Designing a minibinder against a GntR-type helix-turn-helix domain

The surface this binder covers takes in a short strand at the start of the target's chain, a proline-bearing loop, and a helix with both acidic and greasy side chains. The target is an HTH gntR-type domain-containing protein from Actinomycetota, and the binder is an 89-residue miniprotein. Nobody has measured binding here: every structure and outcome comes from a computer prediction.

The target sequence: MVITVDKLSETPLYLQLRAQVIAGIAAGELRPGDPLPSVRSLAEDLGINLHTVNKAYATLRDEGYVIMLGRRGAYVADAPADPAAGMDEAALDEELGRLAVEFKASGGTRAAFVEAALRAASDLPEGA

The starting binder: MYTKKQLILLVYGLSYALSEEGRKVSYNDFVKEYSKKSAKELQKLYEKAKKEAEKRFELKIKMHKGKTLSLTVIDKKTGEVEIFIGRVA

Predicted structure:
């Protein structure tokens, strides 16, 4: 996977980092138990504030994607230990329902929504 | 000293940084092809790729717990930073 930051984006840097780590996990480029660069190392290499990277890693930990072990470093979590901390099927249904209503209200069709969902899913790795 | 599997990952990461053609090669296919090479051949390929990349980029190479590579690539002209992160096969 590749990590970059866009300092000109309206998206906060910690959310950019979060999204890229999640994408690497979803693509199978990072696997459970894999070590991650330290907060300090990543902040130094990207030339960004230490607190920004710490916030990204803490958010990923709270969502069940990362384990932080202090001096032992940070690692990709095994599977979400708490389904409520990650996106389970009920949370997925809720978000899809919200997006579908907003899309329809903006003039979107049922068929166009389904096609968009299929395109998004096609970017995920096959299997598990 | 890098292991053979670590050298394969290093060469892959440098190839990825050096060209659009390298970005199109899957890691799994790269591992299958390059696993046939000796550690000595892989060391030479790594040294050559690193030297080539250093013409254009500042590199920071870190191996985390022997399993995860972070290869930081800083374009000397633009200052743009990319970090390649890969797992040892």

At the start, the binder's third strand runs alongside the target's opening strand, joined to it by backbone hydrogen bonds. Its first two strands face the target's loop and helix, and its first helix reaches the target's Val2. Each trial mutates the incumbent, the leading design at that moment, and is compared with it.

1. Does Ile83Phe leave predicted binding intact? No, it impairs it severely. Ile83, in the binder's third strand, makes a backbone hydrogen bond with the target's Ile3 and rests against its Asp45 and Leu46. With phenylalanine, the binder cannot be placed reliably. Both side chains are hydrophobic, so the site may be sensitive to shape.

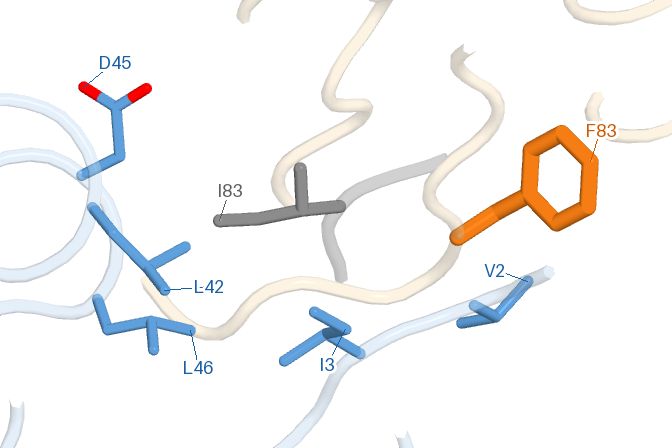
Ile83Phe overlaid on the earlier pose near target Ile3, Asp45 and Leu46, with the old side chain gray, the new one orange and target residues blue. In every panel, a dashed line is a polar contact in that particular model; the description keeps to bonds found in a majority of the models.

2. Is it true that Ile83Pro would leave binding unaffected? No, predicted binding drops steeply. Again no trustworthy complex emerges. Proline has no backbone NH and fits strands poorly, so it probably disrupts the pairing that isoleucine makes with the target's Ile3.

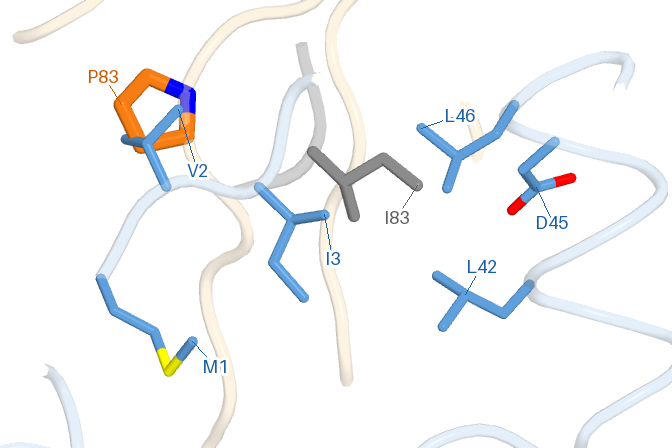
Ile83Pro overlaid on the earlier pose, beside target Ile3, Asp45 and Leu46.

3. Weaker or stronger: the binder with Gly86Ala? Stronger, in the prediction. Neither residue keeps steady contact with the target from this third-strand position, but alanine may stiffen the strand. Elsewhere, binder Asn28 gains a hydrogen bond to the backbone of target Ala27, binder Lys62 settles against target Asp45, and binder Phe84 replaces Glu82 against target Val2. The binder's Arg87 also leaves the like-charged target Arg31. The mutation joins the incumbent.

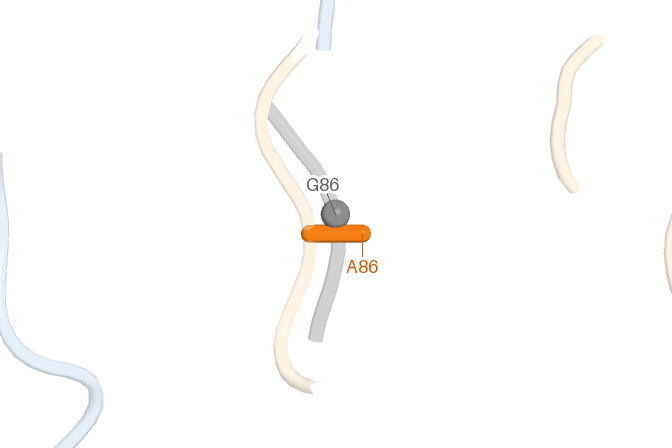
Gly86Ala, with no target residue close enough to draw.

4. After His64Tyr, does predicted binding go down? Yes, a long way. His64, in the binder's first strand, lies against the target's Pro37. Tyrosine keeps that contact, adds the target's Pro35 and hydrogen-bonds to its Ser41. However, binder Lys62 loses a salt bridge to target Glu44 and its packing against Asp45, while binder Arg87 returns to target Arg31. The larger ring may gain its contacts at the expense of the surrounding fit.

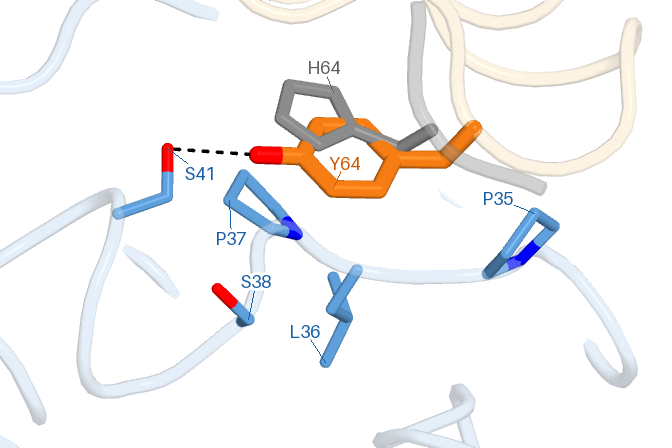
His64Tyr beside target Pro35, Pro37 and Ser41.

5. Is binding enhanced by Tyr12Trp? Yes, it is predicted to be. Tyrosine, on the binder's first helix, only grazes the target's Val2, whereas tryptophan sits firmly against it. The broader ring plausibly covers more of this hydrophobic side chain. The incumbent now carries Tyr12Trp and Gly86Ala.

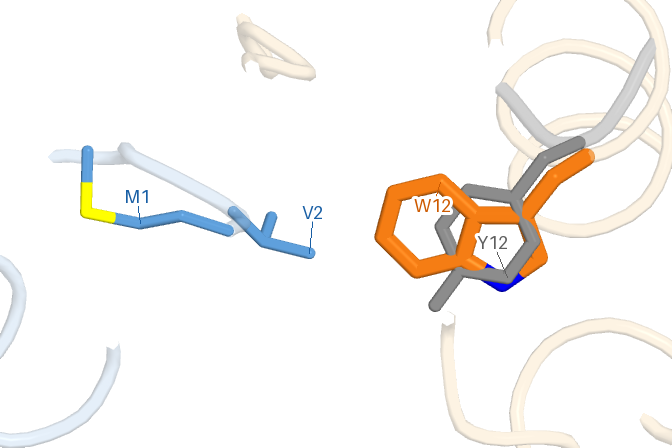
Tyr12Trp beside target Met1 and Val2.

6. What would you expect from Ile85Leu? Expect roughly unchanged binding. In the binder's third strand, leucine keeps the backbone hydrogen bond to the target's Met1 and the contacts with its Met1 and Pro37. It gives up the target's Ile3, while binder Trp12 picks up target Met1. The exchange looks even, and the incumbent stays.

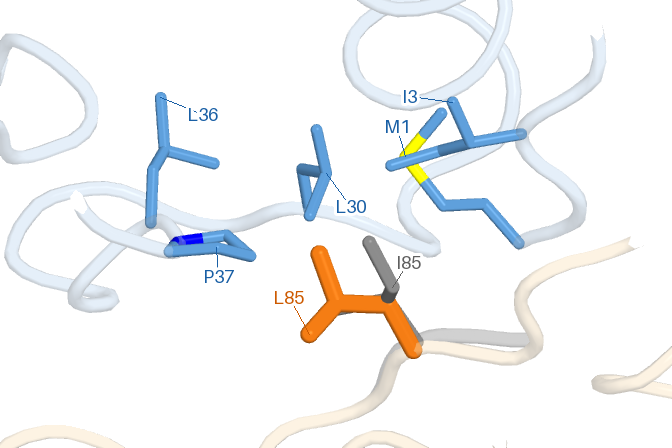
Ile85Leu among target Met1, Ile3 and Pro37.

7. Does Lys65Gly leave binding intact? Yes, predicted binding is essentially untouched. Lys65, in the loop between the binder's first two strands, leans on the target's Pro35, which glycine hardly reaches. That contact seems to be worth little, or perhaps glycine's ease in turns makes up for it. The mutation is not kept.

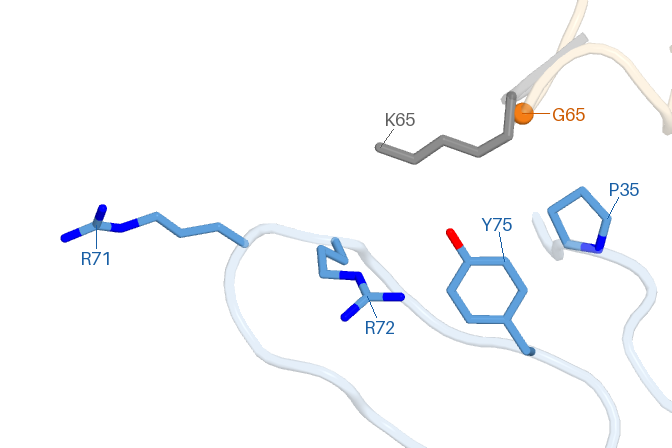
Lys65Gly with target Pro35, Arg71, Arg72 and Tyr75.

8. Would Ile61Lys leave binding unaffected? No, predicted binding falls sharply. Ile61 sits in the binder's first strand without any lasting target contact, yet the lysine variant has no dependable placement. Trading a hydrophobic side chain for a charge could affect the binder's own fold, but the contacts offer no explanation.

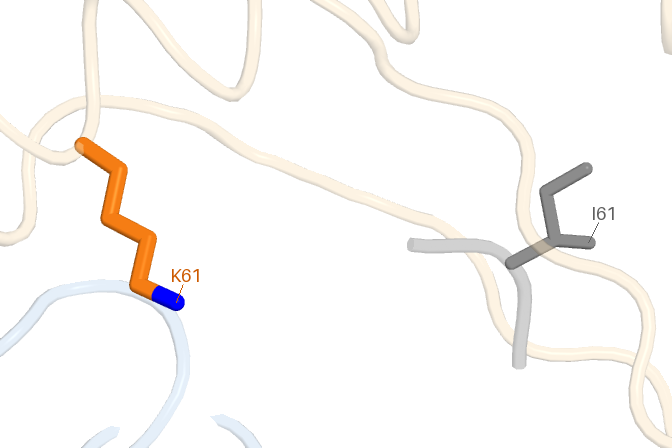
Ile61Lys overlaid on the earlier pose, with no target residue near enough to show.

9. Weaker or stronger with Trp12Pro? Much weaker, by prediction. Proline loses tryptophan's contact with the target's Val2. Binder Tyr16 loses it too, binder Tyr27 shifts from target Glu29 to Val2, and binder Asn28 lets go of target Ala27. Besides removing a large ring, proline probably distorts the first helix, which would account for such widespread changes.

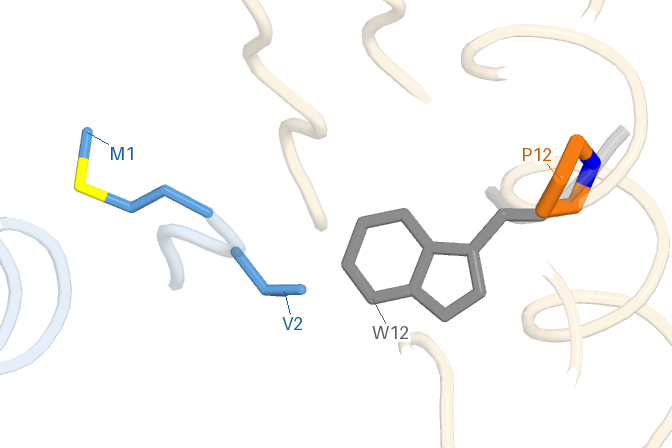
Trp12Pro beside target Met1 and Val2.

10. With Ile61Lys, Lys65Gly and Ile85Leu together, does predicted binding go down? No, it goes up. Binder Lys61 stays clear of the target, Gly65 just brushes target Pro35, and Leu85 keeps its backbone bond to target Met1 and its contact with Pro37, while its side chain leaves Met1 and Ile3. Binder Trp12 gains target Met1, and binder Ile83 loses target Asp45. Singly, two of these mutations were neutral and one was very damaging, so the gain belongs to the combination, and the contacts do not explain it. All three enter the incumbent.

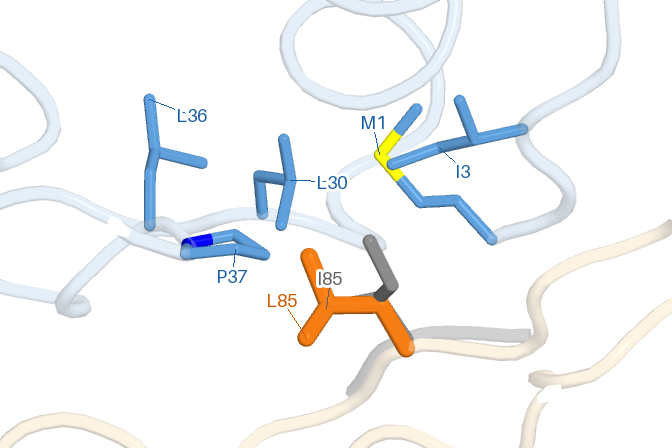
Ile85Leu, one of this trial's three mutations, near target Met1, Ile3 and Pro37.

11. Is binding enhanced by Tyr16Phe, Phe84Trp and Leu85Phe combined? No, the prediction has it greatly diminished. In the binder's third strand, Phe85 adds the target's Met1, Ile3, Leu30 and Leu36 to the existing Pro37 contact, and Trp84 stays against target Val2, joined by Glu82. But Phe16, in the first helix, loses Val2. Binder Asn28 also loses its bond to target Ala27, and binder Lys62 its packing against target Asp45. Bulkier strand residues may shift the binder, though no single mutation can be blamed.

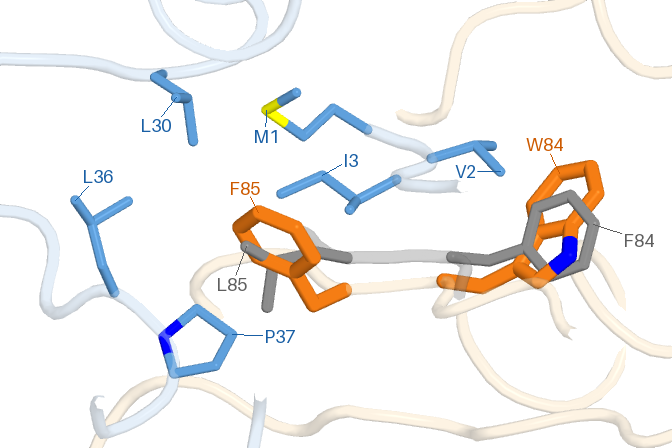
Leu85Phe and Phe84Trp among target Met1, Val2, Ile3, Leu30, Leu36 and Pro37.

12. What should we expect from Val81Glu? Expect far weaker binding. Val81, in the binder's third strand, touches the target's Leu46 and makes a backbone hydrogen bond to its Thr4. The glutamate variant finds no convincing position on the target. A negative charge probably suits neither the greasy leucine nor the target's nearby Glu44 and Asp45.

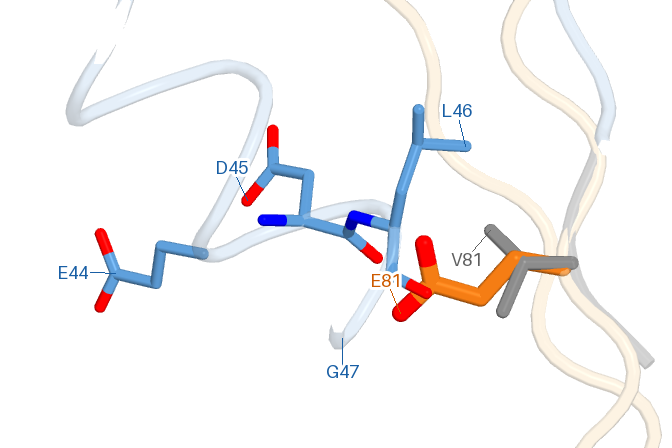
Val81Glu overlaid on the earlier pose, near target Glu44, Asp45 and Leu46.

13. Do Lys62Arg, Ile83Tyr and Leu85Met together leave predicted binding intact? No, they impair it. Binder Arg62 keeps the salt bridges to the target's Glu44 and Asp45, but touches its Ser41 without lysine's hydrogen bond. Binder Tyr83 extends its side-chain contacts from target Leu46 to Ile3, Pro37, Leu42 and Asp45, so a ring can be accommodated here in this setting. Binder Met85 adds target Met1 and Leu30, while binder Thr72 loses its hydrogen bond to target Asp45. The lost polar bonds may outweigh the added packing, but the mutations' effects cannot be separated.

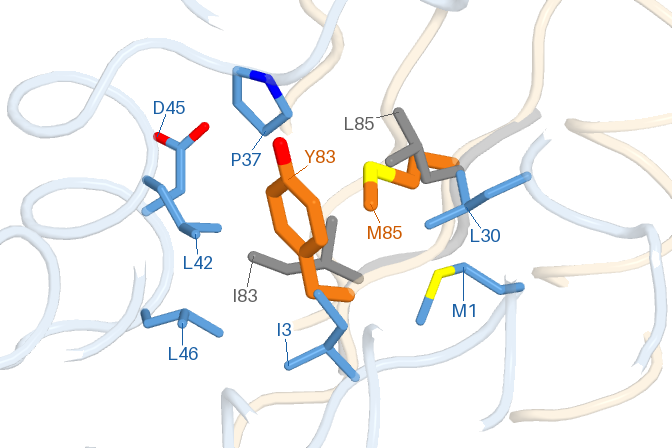
Ile83Tyr and Leu85Met among target Met1, Ile3, Leu30, Pro37, Leu42, Asp45 and Leu46.

14. Would His64Tyr, made on the current incumbent, leave binding unaffected? No, computed binding drops heavily. The binder's histidine now nestles against the target's Leu36 as well as Pro37, and this time tyrosine yields no credible complex. A similar result on two backgrounds suggests a local problem, perhaps limited room.

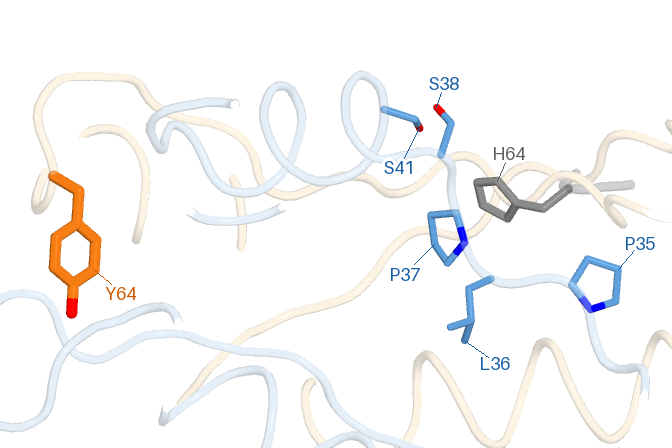
His64Tyr overlaid on the earlier pose, by target Pro35, Leu36, Pro37 and Ser41.

15. Weaker or stronger with Arg87Lys? Far weaker, according to the model. Arg87, at the end of the binder's third strand, lies against the target's Asp34 and forms a salt bridge with it. Lysine preserves the charge, yet the binder's placement becomes uncertain. Positive charge alone is evidently not enough, and the contacts leave the size of the loss unexplained.

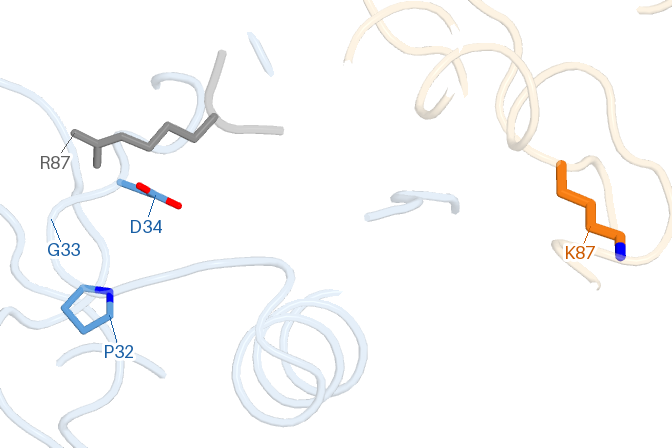
Arg87Lys overlaid on the earlier pose, near target Pro32, Gly33 and Asp34.

16. After His64Phe, does predicted binding go down? Yes, drastically. Where histidine fits against the target's Leu36 and Pro37, phenylalanine leaves the binder without a reliable docking position. Tyrosine's hydroxyl therefore seems not to be the whole problem in the earlier trials. Histidine's smaller ring, or its polar nitrogens, may be what suits this spot.

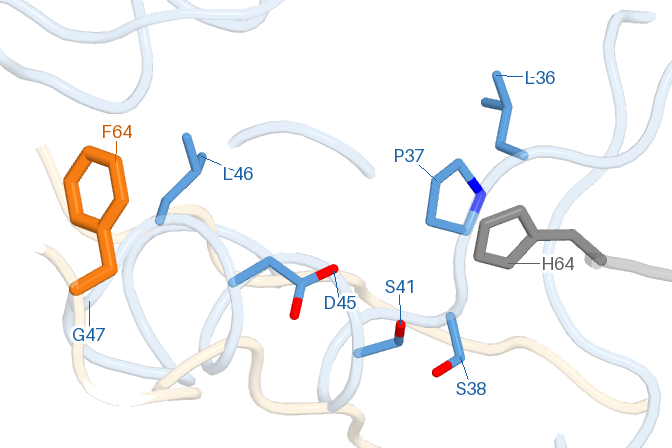
His64Phe overlaid on the earlier pose, near target Leu36, Pro37 and Ser41.

17. Is binding enhanced by Arg87Asn? No, it is predicted to be essentially unaltered. Asparagine still touches the target's Asp34 and replaces the salt bridge with a hydrogen bond, while binder Ile83 regains target Asp45. The charge thus looks dispensable. Arginine and asparagine both end in flat hydrogen-bonding groups, which lysine lacks, and that may be what matters. The incumbent keeps Arg87.

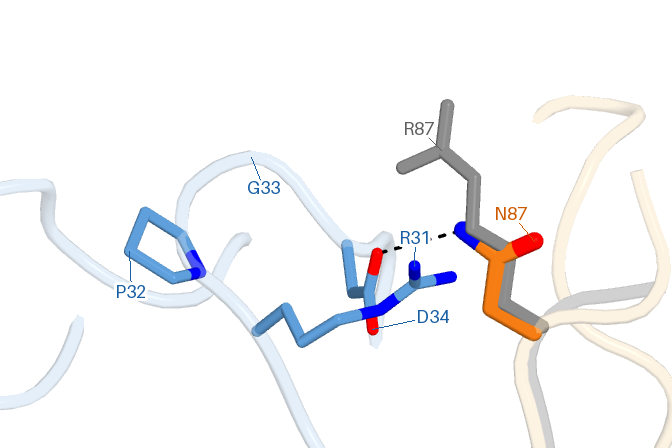
Arg87Asn near target Arg31, Pro32, Gly33 and Asp34.

18. What would you expect from Asn28Gln, Lys60His and Ile83Leu together? Expect much weaker binding. In the incumbent, Asn28 on the third helix bonds to the backbone of target Ala27, Lys60 on the first strand skims target Asp45, and Ile83 pairs with target Ile3 and touches Leu46. The variant cannot be positioned with any certainty. Glutamine's extra length or leucine's different branching could matter, as could the lost lysine charge, but this trial does not tell them apart.

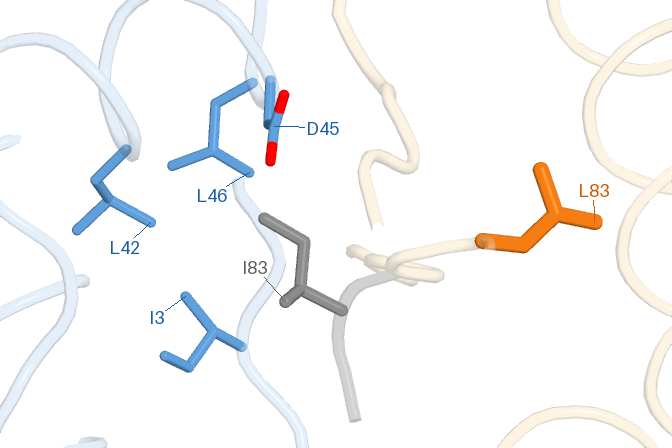
Ile83Leu overlaid on the earlier pose, near target Ile3, Leu42, Asp45 and Leu46.

19. Does Glu82Asn leave predicted binding intact? No, it impairs it badly. Glu82, in the binder's third strand, has only glancing contact with the target's Val2, Ile3 and Thr4, yet the asparagine variant gives no well-defined complex. Those light contacts do not account for the loss. Asparagine is a poor strand former and may unsettle the pairing on either side.

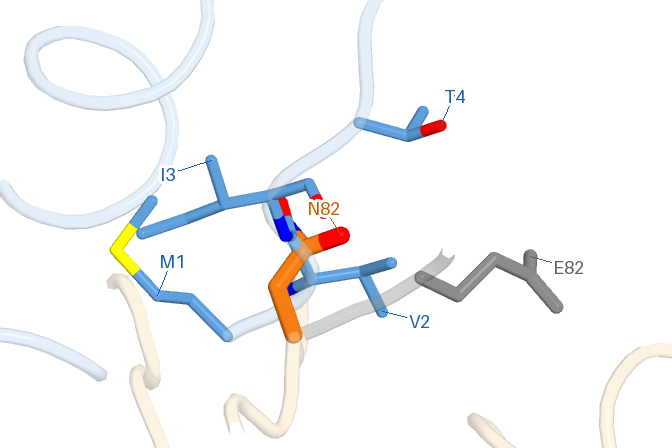
Glu82Asn overlaid on the earlier pose, beside target Val2, Ile3 and Thr4.

The best design overall comes from trial 10 and carries Tyr12Trp, Ile61Lys, Lys65Gly, Ile85Leu and Gly86Ala. It is predicted to bind far better than the starting design, with a confidently modelled interface.

The final binder: MYTKKQLILLVWGLSYALSEEGRKVSYNDFVKEYSKKSAKELQKLYEKAKKEAEKRFELKKKMHGGKTLSLTVIDKKTGEVEIFLARVA

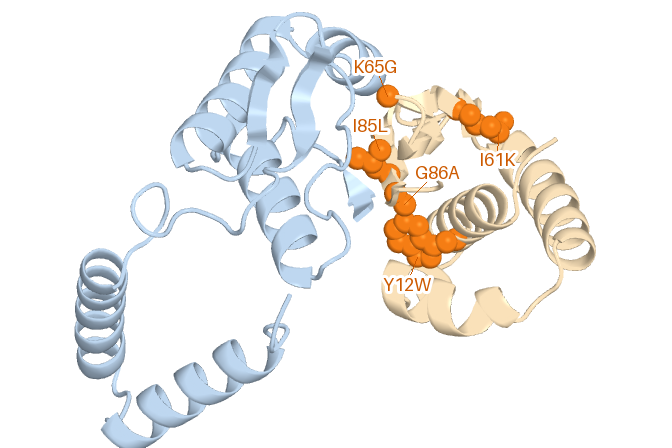
The whole final complex, with the target pale blue, the binder pale orange and the side chains that differ from the start shown as orange spheres.

So what does this target want from a binder? The predictions favor a strand paired with its opening residues, through backbone bonds from binder positions 81, 83 and 85 to target Thr4, Ile3 and Met1. They favor medium-sized hydrophobic side chains there: valine at 81 and isoleucine at 83 against target Leu46, and leucine or isoleucine at 85 against target Pro37. Alanine does better than glycine at 86. Aromatic rings cover the target's Val2, with tryptophan preferred at binder position 12 alongside Tyr16 and Phe84.

Around that core, the predictions favor histidine at binder position 64 against the target's Leu36 and Pro37, and arginine or asparagine at 87 facing its Asp34. The best design also has Lys62 meeting target Ser41, Glu44 and Asp45, Thr72 bonding to target Asp45, Lys67 and Thr68 on target Pro35, and Asn28 bonding to target Ala27, though none of these was mutated alone.

The predictions disfavor proline at binder positions 12 and 83, phenylalanine at 83, either phenylalanine or tyrosine at 64, glutamate at 81, asparagine at 82 and lysine at 87. Lysine at 61 is favored only in company with Gly65 and Leu85. Extra contacts from bulky side chains deserve caution, since several such variants fare worse while losing polar interactions elsewhere.